Side chains at a helical interface: a minibinder against a periplasmic heavy metal sensor

Target, a periplasmic heavy metal sensor from an Acidobacteriaceae bacterium (possibly one domain of it): MKTKMLAGLILAAFLGLNVAAQDWYHDREERYHGEGWRSQIFVQVRSDLDHVWSARHASDKERNRLERTKQELTQLQAKLDAGRFDNGTLNDVIDSIRKSANDDRLSPRDRAVLSDDVNRLKDYQDNHNHWKR
Starting binder, a 94-residue minibinder: SKFRKDMKKYSKRAVDETKEQILQAEAALKVVEELLAEDPSDELKEEKKQLKSLKKILGKQLKRKEKQMKVNAKAVEAEVAEEERERERERERE

Co-folded model of the target and the binder:
Amino acid sequence: MKTKMLAGLILAAFLGLNVAAQDWYHDREERYHGEGWRSQIFVQVRSDLDHVWSARHASDKERNRLERTKQELTQLQAKLDAGRFDNGTLNDVIDSIRKSANDDRLSPRDRAVLSDDVNRLKDYQDNHNHWKR
Amino acid sequence: SKFRKDMKKYSKRAVDETKEQILQAEAALKVVEELLAEDPSDELKEEKKQLKSLKKILGKQLKRKEKQMKVNAKAVEAEVAEEERERERERERE
């Protein structure tokens, strides 16, 4: 009994990094493929940013920028929930995430995720009156 | 890997779905324009305006999805290249 549990833990640990990474990227694609993501876009983009940087060493300057960006995403989500649009803050967030999307400390896969987030934020920016559909 | 295939597949699907939505908006716009020729009501004029706006929005989305498909393809190429470099390092250690 304990031997099977230990062997299962060792096998899971050996496979865990790849399995967790695959599950998260699949989950993200499904979240953005359905209809519900539009009302939660800034929460979802903040979650993507957290995931992408979770295992990386950021400099103090980069960490400060990332924390400011996450706070701005939280503010934007609260404004979206209230039916408000803040283009100035949205521009700041887009610029910051684009900088991360070009950061070679991130994997090509994670840079592609952030590039997609920039595109979704720009779609929101261009068409905010029509996102109710 | 499976995620590389999925990244390409999802990119292509997103582009194809948006193209279909544009075709549907164009078909609906054509119908509304024909109805306007028979009955120039304010309701039909508003419907035409909304369909034109939707078509414009979808056009911008299509351009961004096509760009993202290229970004995803480049990410796949970069991962394949990195794996080949790692396999050569392993062979050189033998």
């Amino acid at each position: 009994m304990k031997t099977k549990m230990l062997a299962g833990l060792i096998l899971a640990a050996f496979l865990g990094l790849n399995v967790a990474a695959q599950d998260w990227y699949h989950d993200r694609e499904e979240r953005y493929h359905g209809e519900g993501w539009r009302s939660q876009i800034f929460v979802q983009v903040r979650s993507d940013l957290d995931h992408v940087w979770s295992a990386r060493h950021a400099s103090d300057k980069e960490r400060n920028r990332l924390e400011r960006t996450k706070q701005e995403l939280t503010q934007l989500q609260a404004k979206l929930d209230a039916g408000r649009f803040d283009n100035g803050t949205l521009n700041d967030v887009i610029d910051s995430i684009r900088k991360s999307a070009n950061d070679d400390r991130l994997s090509p896969r994670d840079r592609a995720v952030l590039s997609d987030d920039v595109n979704r934020l720009k779609d929101y920016q261009d068409n905010h009156n029509h996102w109710k559909r | 890997s499976k995620f590389r295939k999925d990244m390409k597949k999802y990119s292509k699907r997103a582009v194809d779905e948006t193209k279909e939505q544009i075709l549907q908006a164009e078909a609906a716009l054509k119908v509304v324009e024909e109805l306007l020729a028979e009955d120039p009501s304010d309701e039909l004029k508003e419907e035409k305006k909304q369909l034109k706006s939707l078509k414009k929005i979808l056009g911008k989305q299509l351009k961004r999805k096509e760009k993202q498909m290229k970004v995803n393809a480049k990410a796949v190429e970069a991962e394949v290249a990195e794996e080949e470099r790692e396999r050569e390092r392993e062979r050189e250690r033998e």

Every structure and every outcome here is computed; nothing has been measured in a laboratory.

The site lies mostly on target helices. One stretch runs from D23 to E30, with H33 in a loop just beyond. The other runs from P108 to N127, with R133 in a loop near the chain's end. It is a polar, heavily charged surface: acids at E29, E30, D116, D123 and D126, bases at R109, R120 and K122, and a few smaller or greasier spots such as Y25, P108 and A112.

The binder meets it with two helices. On helix 1, F3 lies against the target's Q22 and R109, Y10 against E29, and R13 against H33. On helix 2, R64 forms salt bridges with the target's D123 and D126, Q68 hydrogen-bonds around A112 to N119, A75 and A78 rest on P108, and E79 pairs with R109. Each round starts from the working design, meaning the best one so far.

Round 1. Three replacements fall on helix 2: L54D, Q61W and R64H. L54 only grazes the target's R133, and Q61 only grazes R38 and D123. R64 packs against N119, K122 and D123 and forms salt bridges with D123 and D126. What are L54D, Q61W and R64H together predicted to do to binding?
Result: Likely diminish it, by a large margin, so the working design stays as it was. The model no longer settles on a placement for the binder, so there are no new contacts to read. One plausible factor is that histidine lacks arginine's dependable positive charge, which faces two target acids here.

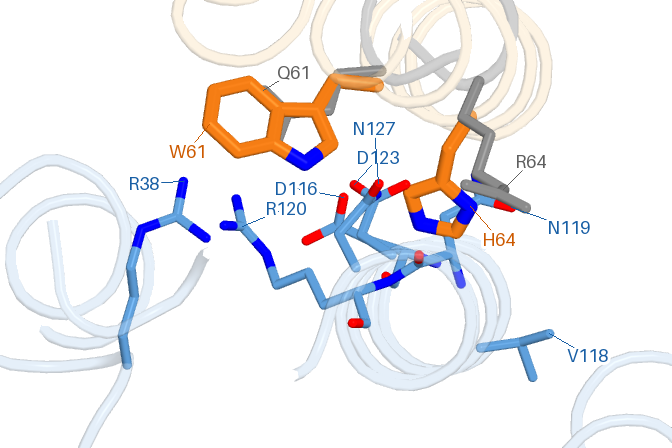
Close-up of R64H and Q61W, old side chains gray, new ones orange and target residues blue, including N119, D123 and N127, with the variant laid onto the earlier design's pose. These views use one predicted model apiece and draw its polar contacts as dashes; the description keeps to bonds found in a majority of the models.

Round 2. The replacements are D6M and E17D on helix 1 and I57R on helix 2. D6 has slight contact with the target's H26, and E17 with H33. I57 packs on N127 and H130. With respect to the target, is the D6M, E17D, I57R variant predicted to bind more tightly than the working design?
Result: No; predicted binding is weaker, and the working design is kept. M6 now packs on the target's Y25, H26 and E29, and R57 packs on and hydrogen-bonds to N127 but leaves H130. D17 has no lasting contact, perhaps because its side chain is shorter. The whole pose also shifts, so the loss can't be pinned on one replacement.

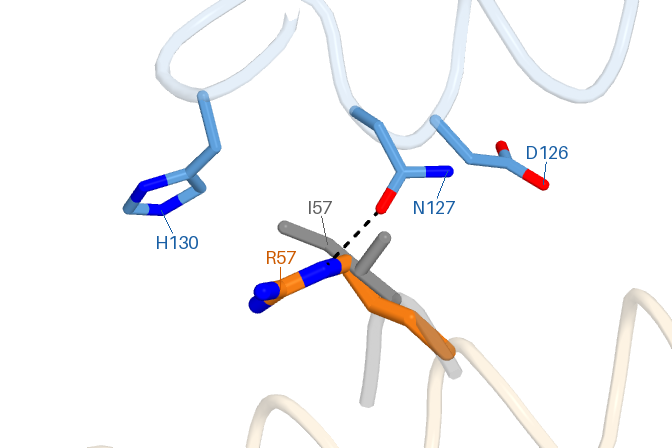
Close-up of I57R with the target's D126, N127 and H130.

Round 3. Helix 2 takes Q50M, A75V and E79K. Q50 has no lasting contact with the target. A75 packs on the target's P108, and E79 forms a salt bridge with R109. Are Q50M, A75V and E79K together predicted to weaken binding?
Result: Yes, they are, and heavily; none is carried forward. The binder's position becomes uncertain in the model. E79K probably contributes, since it sets a positive charge where a negative one had paired with the target's arginine, but the three were tried only as a set.

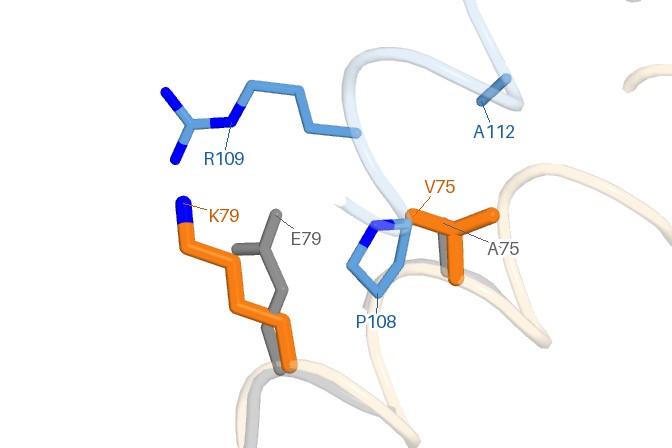
Close-up of A75V and E79K with the target's P108, R109 and A112, the variant laid onto the earlier design's pose.

Round 4. One replacement falls on each helix: R13I and Q68E. R13 packs on the target's H33. Q68 hydrogen-bonds to the backbone of A112 and D116 and to S115 and N119, and it packs on S115 and D116. What is the pair R13I and Q68E predicted to do to binding?
Result: Likely diminish it, and by a lot; the working design is unchanged. No dependable arrangement of the two proteins emerges. A likely reason is the loss of glutamine's neutral amide, which suits a network of hydrogen bonds, though R13I could share the blame.

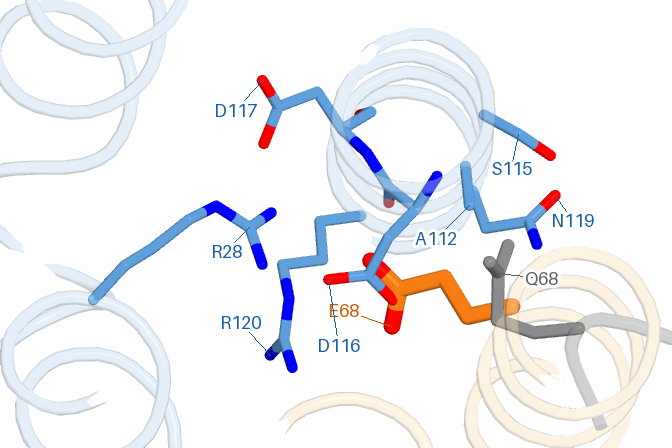
Close-up of Q68E with target residues including A112, S115, D116 and N119, the variant laid onto the earlier design's pose.

Round 5. The replacements are R64N and A75Y, both on helix 2. R64 packs on the target's N119, K122 and D123 and forms salt bridges with D123 and D126, while A75 packs on P108. Is the R64N, A75Y variant predicted to bind the target more tightly than the working design?
Result: No; binding is predicted to be far weaker, and both replacements are dropped. The model gives no trustworthy pose. Asparagine is neutral, so it can't form the salt bridges that R64 made, which probably matters. Tyrosine is also much bulkier than alanine, and the round doesn't separate the two effects.

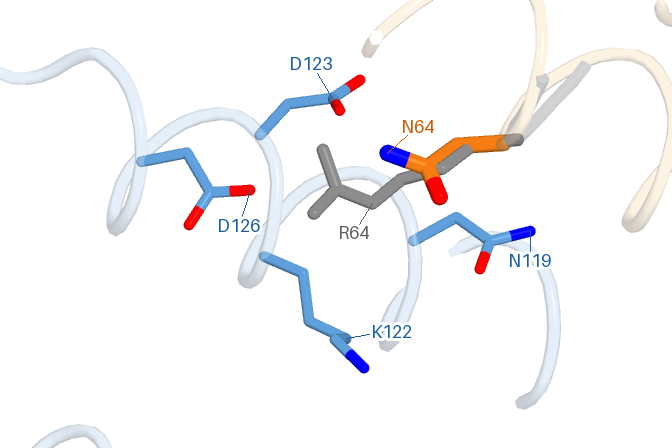
Close-up of R64N with the target's N119, K122, D123 and D126, the variant laid onto the earlier design's pose.

Round 6. F3L changes helix 1 and Q61N changes helix 2. F3 packs on the target's Q22 and R109. Q61 makes only light contact with R38 and D123. Does the combination of F3L and Q61N weaken predicted binding?
Result: Yes, it does, severely, and the working design stands. The complex is no longer placed with any certainty. Leucine is greasy like phenylalanine but has no aromatic ring, which may be what this spot misses. Q61N had less contact to lose, though its part isn't isolated.

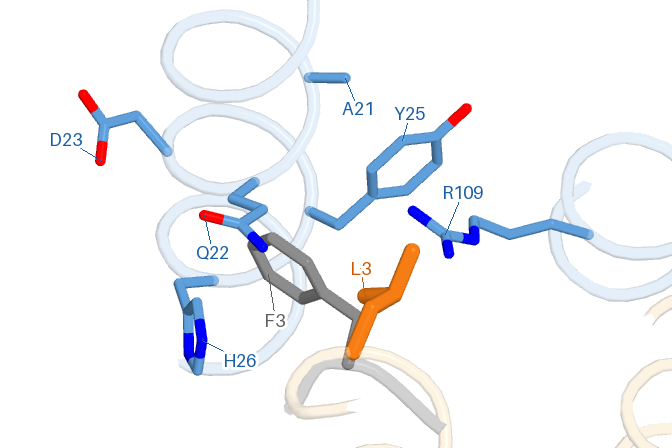
Close-up of F3L with target residues including Q22, Y25 and R109, the variant laid onto the earlier design's pose.

Round 7. Helix 1 takes F3W and D6Y. F3 packs on the target's Q22 and R109, and D6 lightly touches H26. What are F3W and D6Y together predicted to do to binding?
Result: Likely enhance it; the gain is clear, and the working design now carries W3 and Y6. W3 packs on the target's Y25 and R109, leaving Q22, while Y6 packs on H26. The larger aromatic surfaces probably help against the target's own aromatic residues. Credit belongs to the pair, since neither was tried alone.

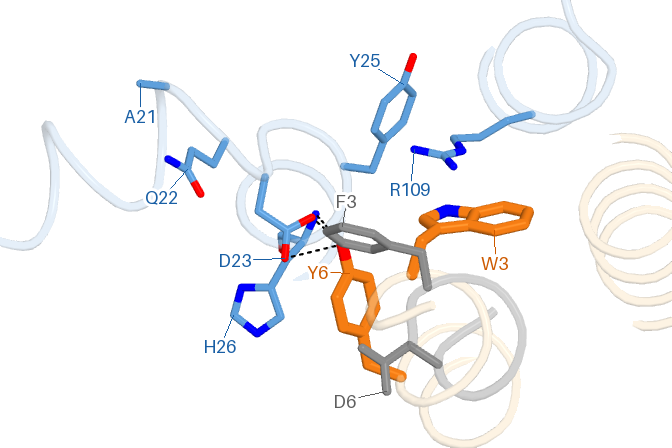
Close-up of F3W and D6Y with target residues including Y25, H26 and R109.

Round 8. The replacements are Y6D, which restores the original aspartate, and Y10F. Y6 packs on the target's H26. Y10 packs on H26, E29 and E30 and hydrogen-bonds to H26 and E30. With respect to the target, is the Y6D, Y10F variant predicted to bind more tightly than the working design?
Result: Yes, it is predicted to bind more tightly, and both replacements are carried forward. F10 keeps the packing on H26, E29 and E30 but gives up the hydrogen bonds. D6 returns to slight contact with H26, and a hydrogen bond from R64's backbone to the target's N119 disappears. The contacts thin out, so they don't explain the gain.

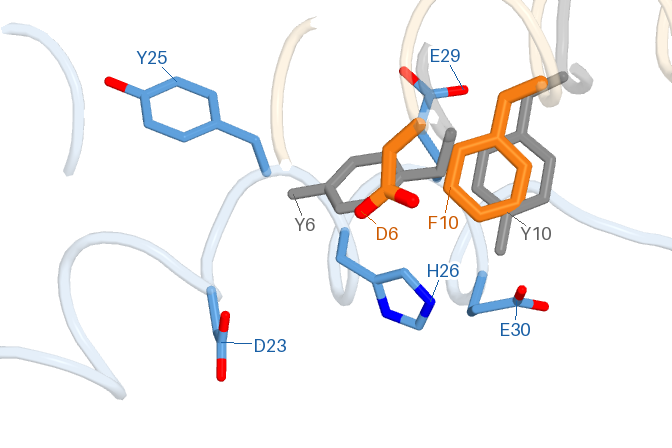
Close-up of Y10F and Y6D with the target's D23, Y25, H26, E29 and E30.

Round 9. R13L changes helix 1 and A75Q changes helix 2. In the working design R13 forms a salt bridge with the target's E30 and packs on H33. A75 packs on P108. Is the pair R13L and A75Q predicted to weaken binding?
Result: Yes, it is, by a large margin, so R13 and A75 remain. The model can't place the binder reliably. Leucine has no charge with which to answer the target's E30, a plausible part of the loss. A75Q may contribute too.

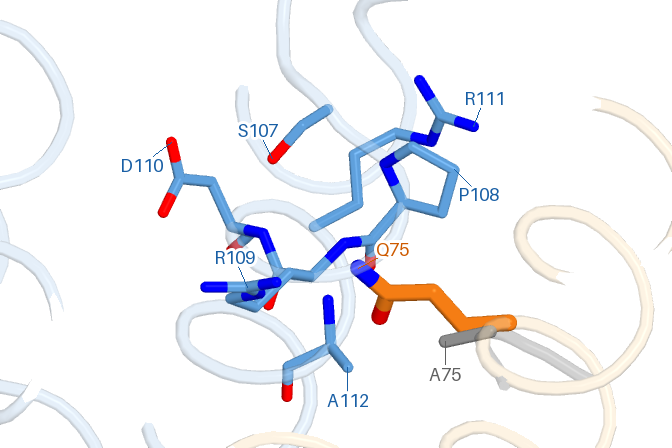
Close-up of A75Q with target residues including P108, R109 and A112, the variant laid onto the earlier design's pose.

Round 10. R64Y and Q68K sit close together on helix 2. R64 packs on the target's N119, K122 and D123, with salt bridges to D123 and D126. Q68 hydrogen-bonds to the backbone of A112 and D116 and to S115 and N119, and packs on S115 and D116. What are R64Y and Q68K together predicted to do to binding?
Result: Likely diminish it, again by a lot; the working design keeps R64 and Q68. No convincing pose remains. Tyrosine lacks the positive charge that R64 offered the two target acids, a probable factor. The added lysine at 68 doesn't make up for it.

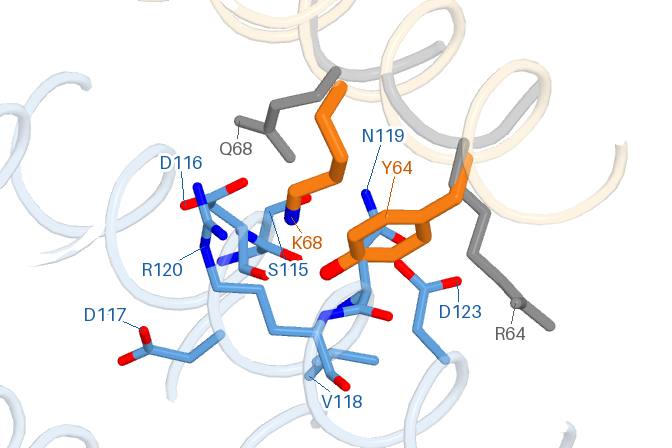
Close-up of Q68K and R64Y with target residues including S115, D116, N119 and D123, the variant laid onto the earlier design's pose.

Round 11. Helix 2 takes Q68F and A75G. Q68 has the same hydrogen bonds and packing between the target's A112 and N119 as before, and A75 packs on P108. Is the Q68F, A75G variant predicted to bind the target more tightly than the working design?
Result: No; predicted binding is much weaker, and neither replacement is kept. The model loses its grip on where the binder sits. Phenylalanine's side chain can't hydrogen-bond as glutamine's does, which likely hurts on this polar patch. What A75G adds to the loss is unknown.

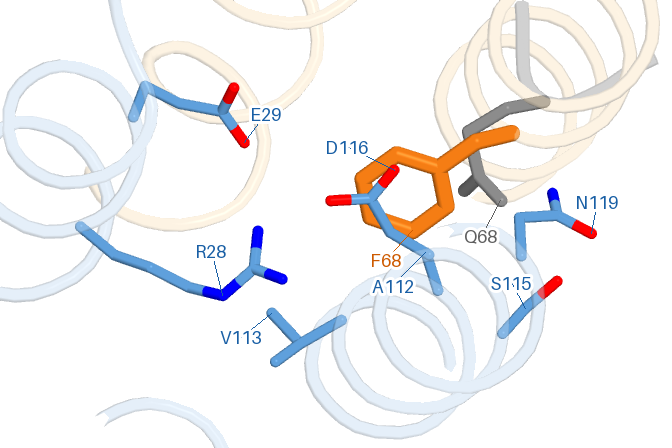
Close-up of Q68F with target residues including A112, S115, D116 and N119, the variant laid onto the earlier design's pose.

Round 12. The replacements are Q21E on helix 1 and M69K and E79D on helix 2. Q21 barely reaches the target's E35, M69 has no lasting contact, and E79 forms a salt bridge with R109. Do Q21E, M69K and E79D together weaken predicted binding?
Result: No, they strengthen it, and all three join the working design. D79 keeps the salt bridge with the target's R109, as its retained negative charge would allow. E21 and K69 have no lasting contact, and V71 stops packing on A112. Nothing in these contacts accounts for the improvement.

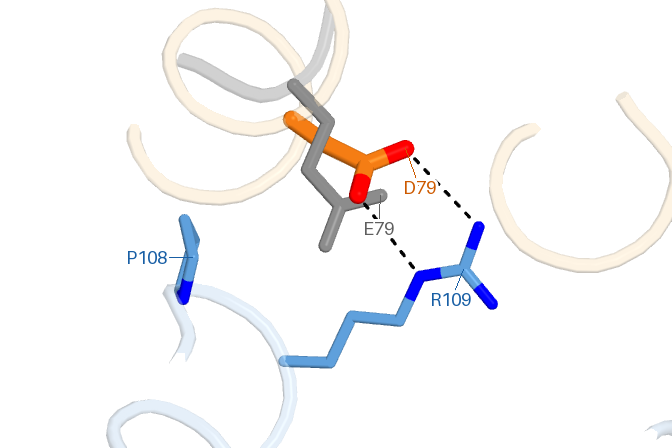
Close-up of E79D with the target's P108 and R109.

Round 13. D6E changes helix 1 and K60M changes helix 2. D6 grazes the target's H26, and K60 grazes D126. What is the pair D6E and K60M predicted to do to binding?
Result: Likely diminish it, so the working design keeps D6 and K60. Yet several contacts appear: E6 hydrogen-bonds to the target's H26, M60 packs on D126, S53 packs on H130 and V71 on A112. Against that, F10 no longer packs on E30, D79 loses its salt bridge with R109, and R64 comes near the like-charged K122. The lost charge pairing may outweigh the gains.

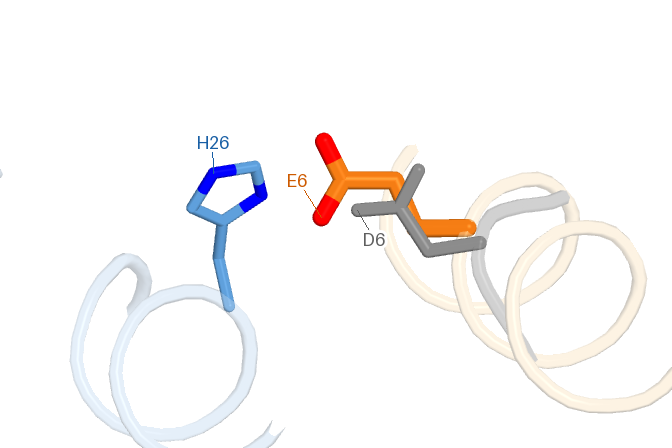
Close-up of D6E with the target's H26.

Round 14. Helix 1 takes W3F, D6E and F10Y. W3 packs on the target's Y25 and R109, D6 touches H26 lightly, and F10 packs on H26, E29 and E30. With respect to the target, is the W3F, D6E, F10Y variant predicted to bind more tightly than the working design?
Result: No; binding is predicted to be far weaker, and W3, D6 and F10 stay. F3 packs on the target's R109 but not Y25. E6 packs on and hydrogen-bonds to H26, Y10 hydrogen-bonds to H26 and E30 while packing on E29 and E30, and V71 regains A112. The smaller ring at position 3 may cost contact with Y25, but the added hydrogen bonds leave the size of the drop unexplained.

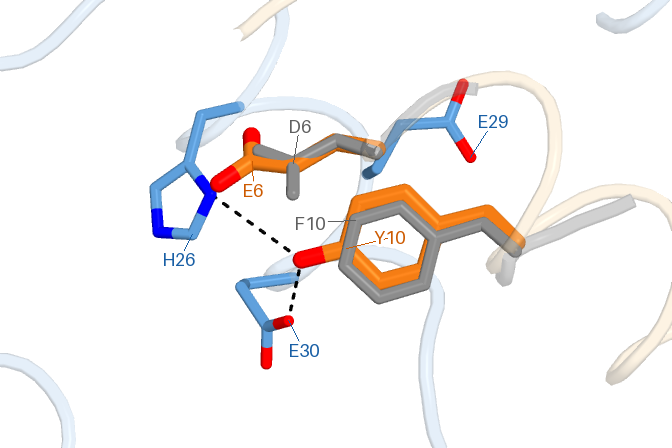
Close-up of F10Y and D6E with the target's H26, E29 and E30, the old binder laid onto the new pose.

Round 15. I57A and Q61R both fall on helix 2. I57 packs on the target's N127, and Q61 packs on D123. Are I57A and Q61R together predicted to weaken binding?
Result: No, binding looks essentially unaffected, and the working design is left alone. A57 has only faint contact with the target's D126 and N127. R61 packs on D123 and forms a salt bridge with it, but also sits near the like-charged R38, and R64 loses its own salt bridge with D123. One charge pairing seems to have been traded for another.

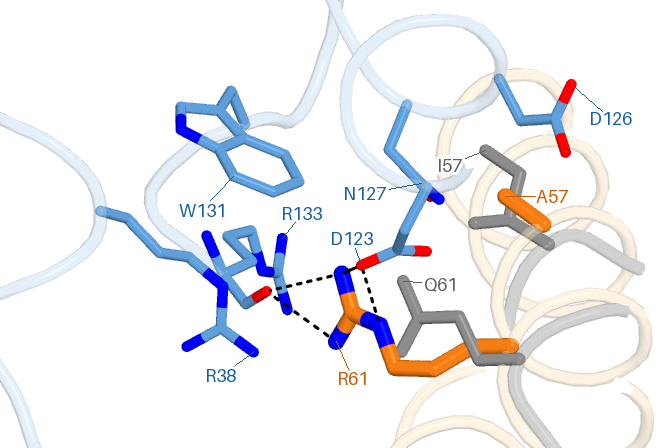
Close-up of Q61R and I57A with target residues including R38, D123, D126 and N127.

Round 16. Helix 2 takes K60Y, R64T and K65E. K60 skims the target's D126. R64 packs on N119 and K122 and forms salt bridges with D123 and D126. K65 lies near R120, a like charge. What are K60Y, R64T and K65E together predicted to do to binding?
Result: Likely diminish it, and heavily; none is adopted. T64 packs only on the target's N119, Y60 has slight contact with N127, and E65 has none that lasts. I57 loses N127, and Q68 loses its hydrogen bonds to A112's backbone and to S115. Q61 gains one to R38, while E21 nears the like-charged E35. Threonine's lack of charge opposite D123 and D126 is a likely contributor.

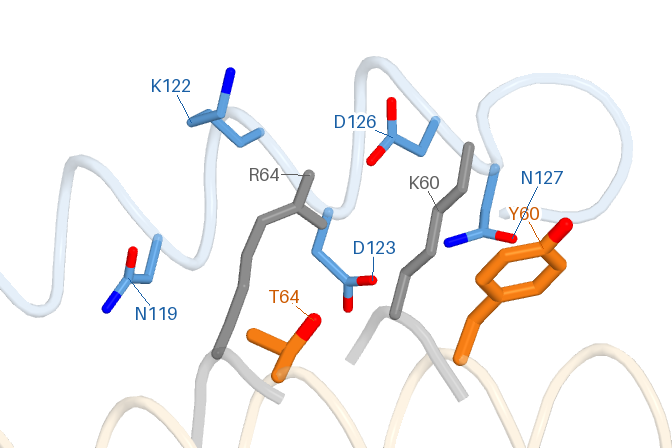
Close-up of R64T and K60Y with the target's N119, K122, D123, D126 and N127.

Round 17. The replacements are W3F on helix 1 and Q68K and A78K on helix 2. W3 packs on the target's Y25 and R109. Q68 hydrogen-bonds to the backbone of A112 and D116 and to S115 and N119, and packs on S115 and D116. A78 packs on P108. Is the W3F, Q68K, A78K variant predicted to bind the target more tightly than the working design?
Result: No; predicted binding is far weaker, and all three are set aside. The binder's placement can't be trusted. A long, charged lysine is probably a poor substitute for the small alanine against P108, though the other two replacements may matter as much.

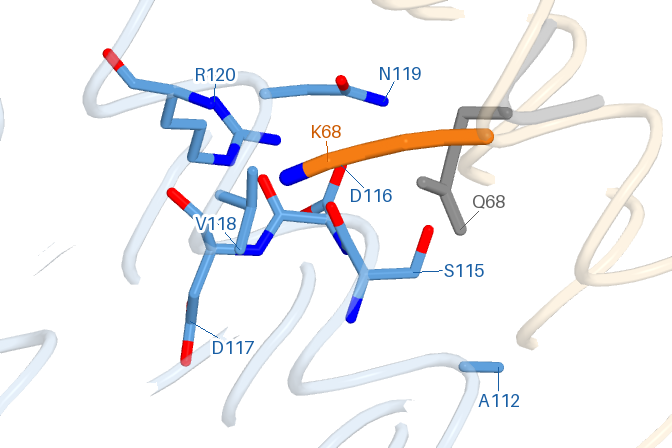
Close-up of Q68K with target residues including A112, S115, D116 and N119, the variant laid onto the earlier design's pose.

Round 18. F10R changes helix 1 and A75G changes helix 2. F10 packs on the target's H26, E29 and E30, and A75 packs on P108. Does the pair F10R and A75G weaken predicted binding?
Result: Yes, it does, by a wide margin, and the working design keeps F10 and A75. No settled pose is found. Arginine could in principle attract the target's two glutamates, but it lacks phenylalanine's greasy aromatic ring, which may be the greater need here.

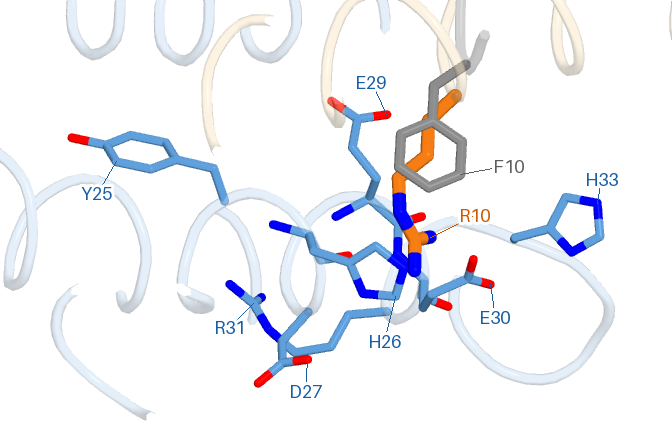
Close-up of F10R with target residues including H26, E29, E30 and H33, the variant laid onto the earlier design's pose.

The best design overall is the one that came out of round 12. It differs from the start by F3W, Y10F, Q21E, M69K and E79D, and its predicted binding is far stronger.
Final binder: SKWRKDMKKFSKRAVDETKEEILQAEAALKVVEELLAEDPSDELKEEKKQLKSLKKILGKQLKRKEKQKKVNAKAVEADVAEEERERERERERE

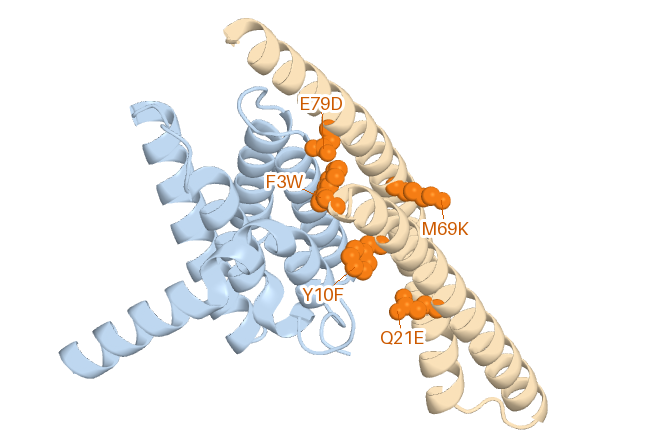
The whole final complex, target pale blue and binder pale orange, with the side chains that differ from the start shown as orange spheres.

What this target wants from a binder

Every round changed at least two residues, so these lessons are what the predictions favor, not proven effects of single positions.

On helix 1, the predictions favor a large aromatic at position 3, where tryptophan meets the target's Y25 and R109; variants with leucine there, or with phenylalanine put back, fare much worse. Position 10 favors phenylalanine against H26, E29 and E30, with tyrosine and arginine both appearing in poor combinations. Position 13 favors arginine, which can pair with E30. At position 6, aspartate stays in the best design despite its slight contact, and glutamate's extra hydrogen bond to H26 comes with no gain.

On helix 2, position 64 calls for a lasting positive charge facing D123 and D126: histidine, asparagine, tyrosine and threonine all appear in much weaker variants. Position 68 calls for glutamine's neutral, hydrogen-bonding side chain between A112 and N119; glutamate, lysine and phenylalanine all come with heavy losses. Positions 75 and 78 favor small alanine against P108, and position 79 favors an acid to pair with R109. Positions 57 and 61 look more tolerant, since alanine and arginine there, tried together, leave the prediction unchanged.

What to avoid, then, is stripping or reversing the charges that pair with the target's acids and with R109, breaking up the hydrogen bonds around Q68, and crowding P108. Counting contacts is also a poor guide: rounds 8 and 12 improve the prediction while losing some, and rounds 13 and 14 worsen it while gaining several.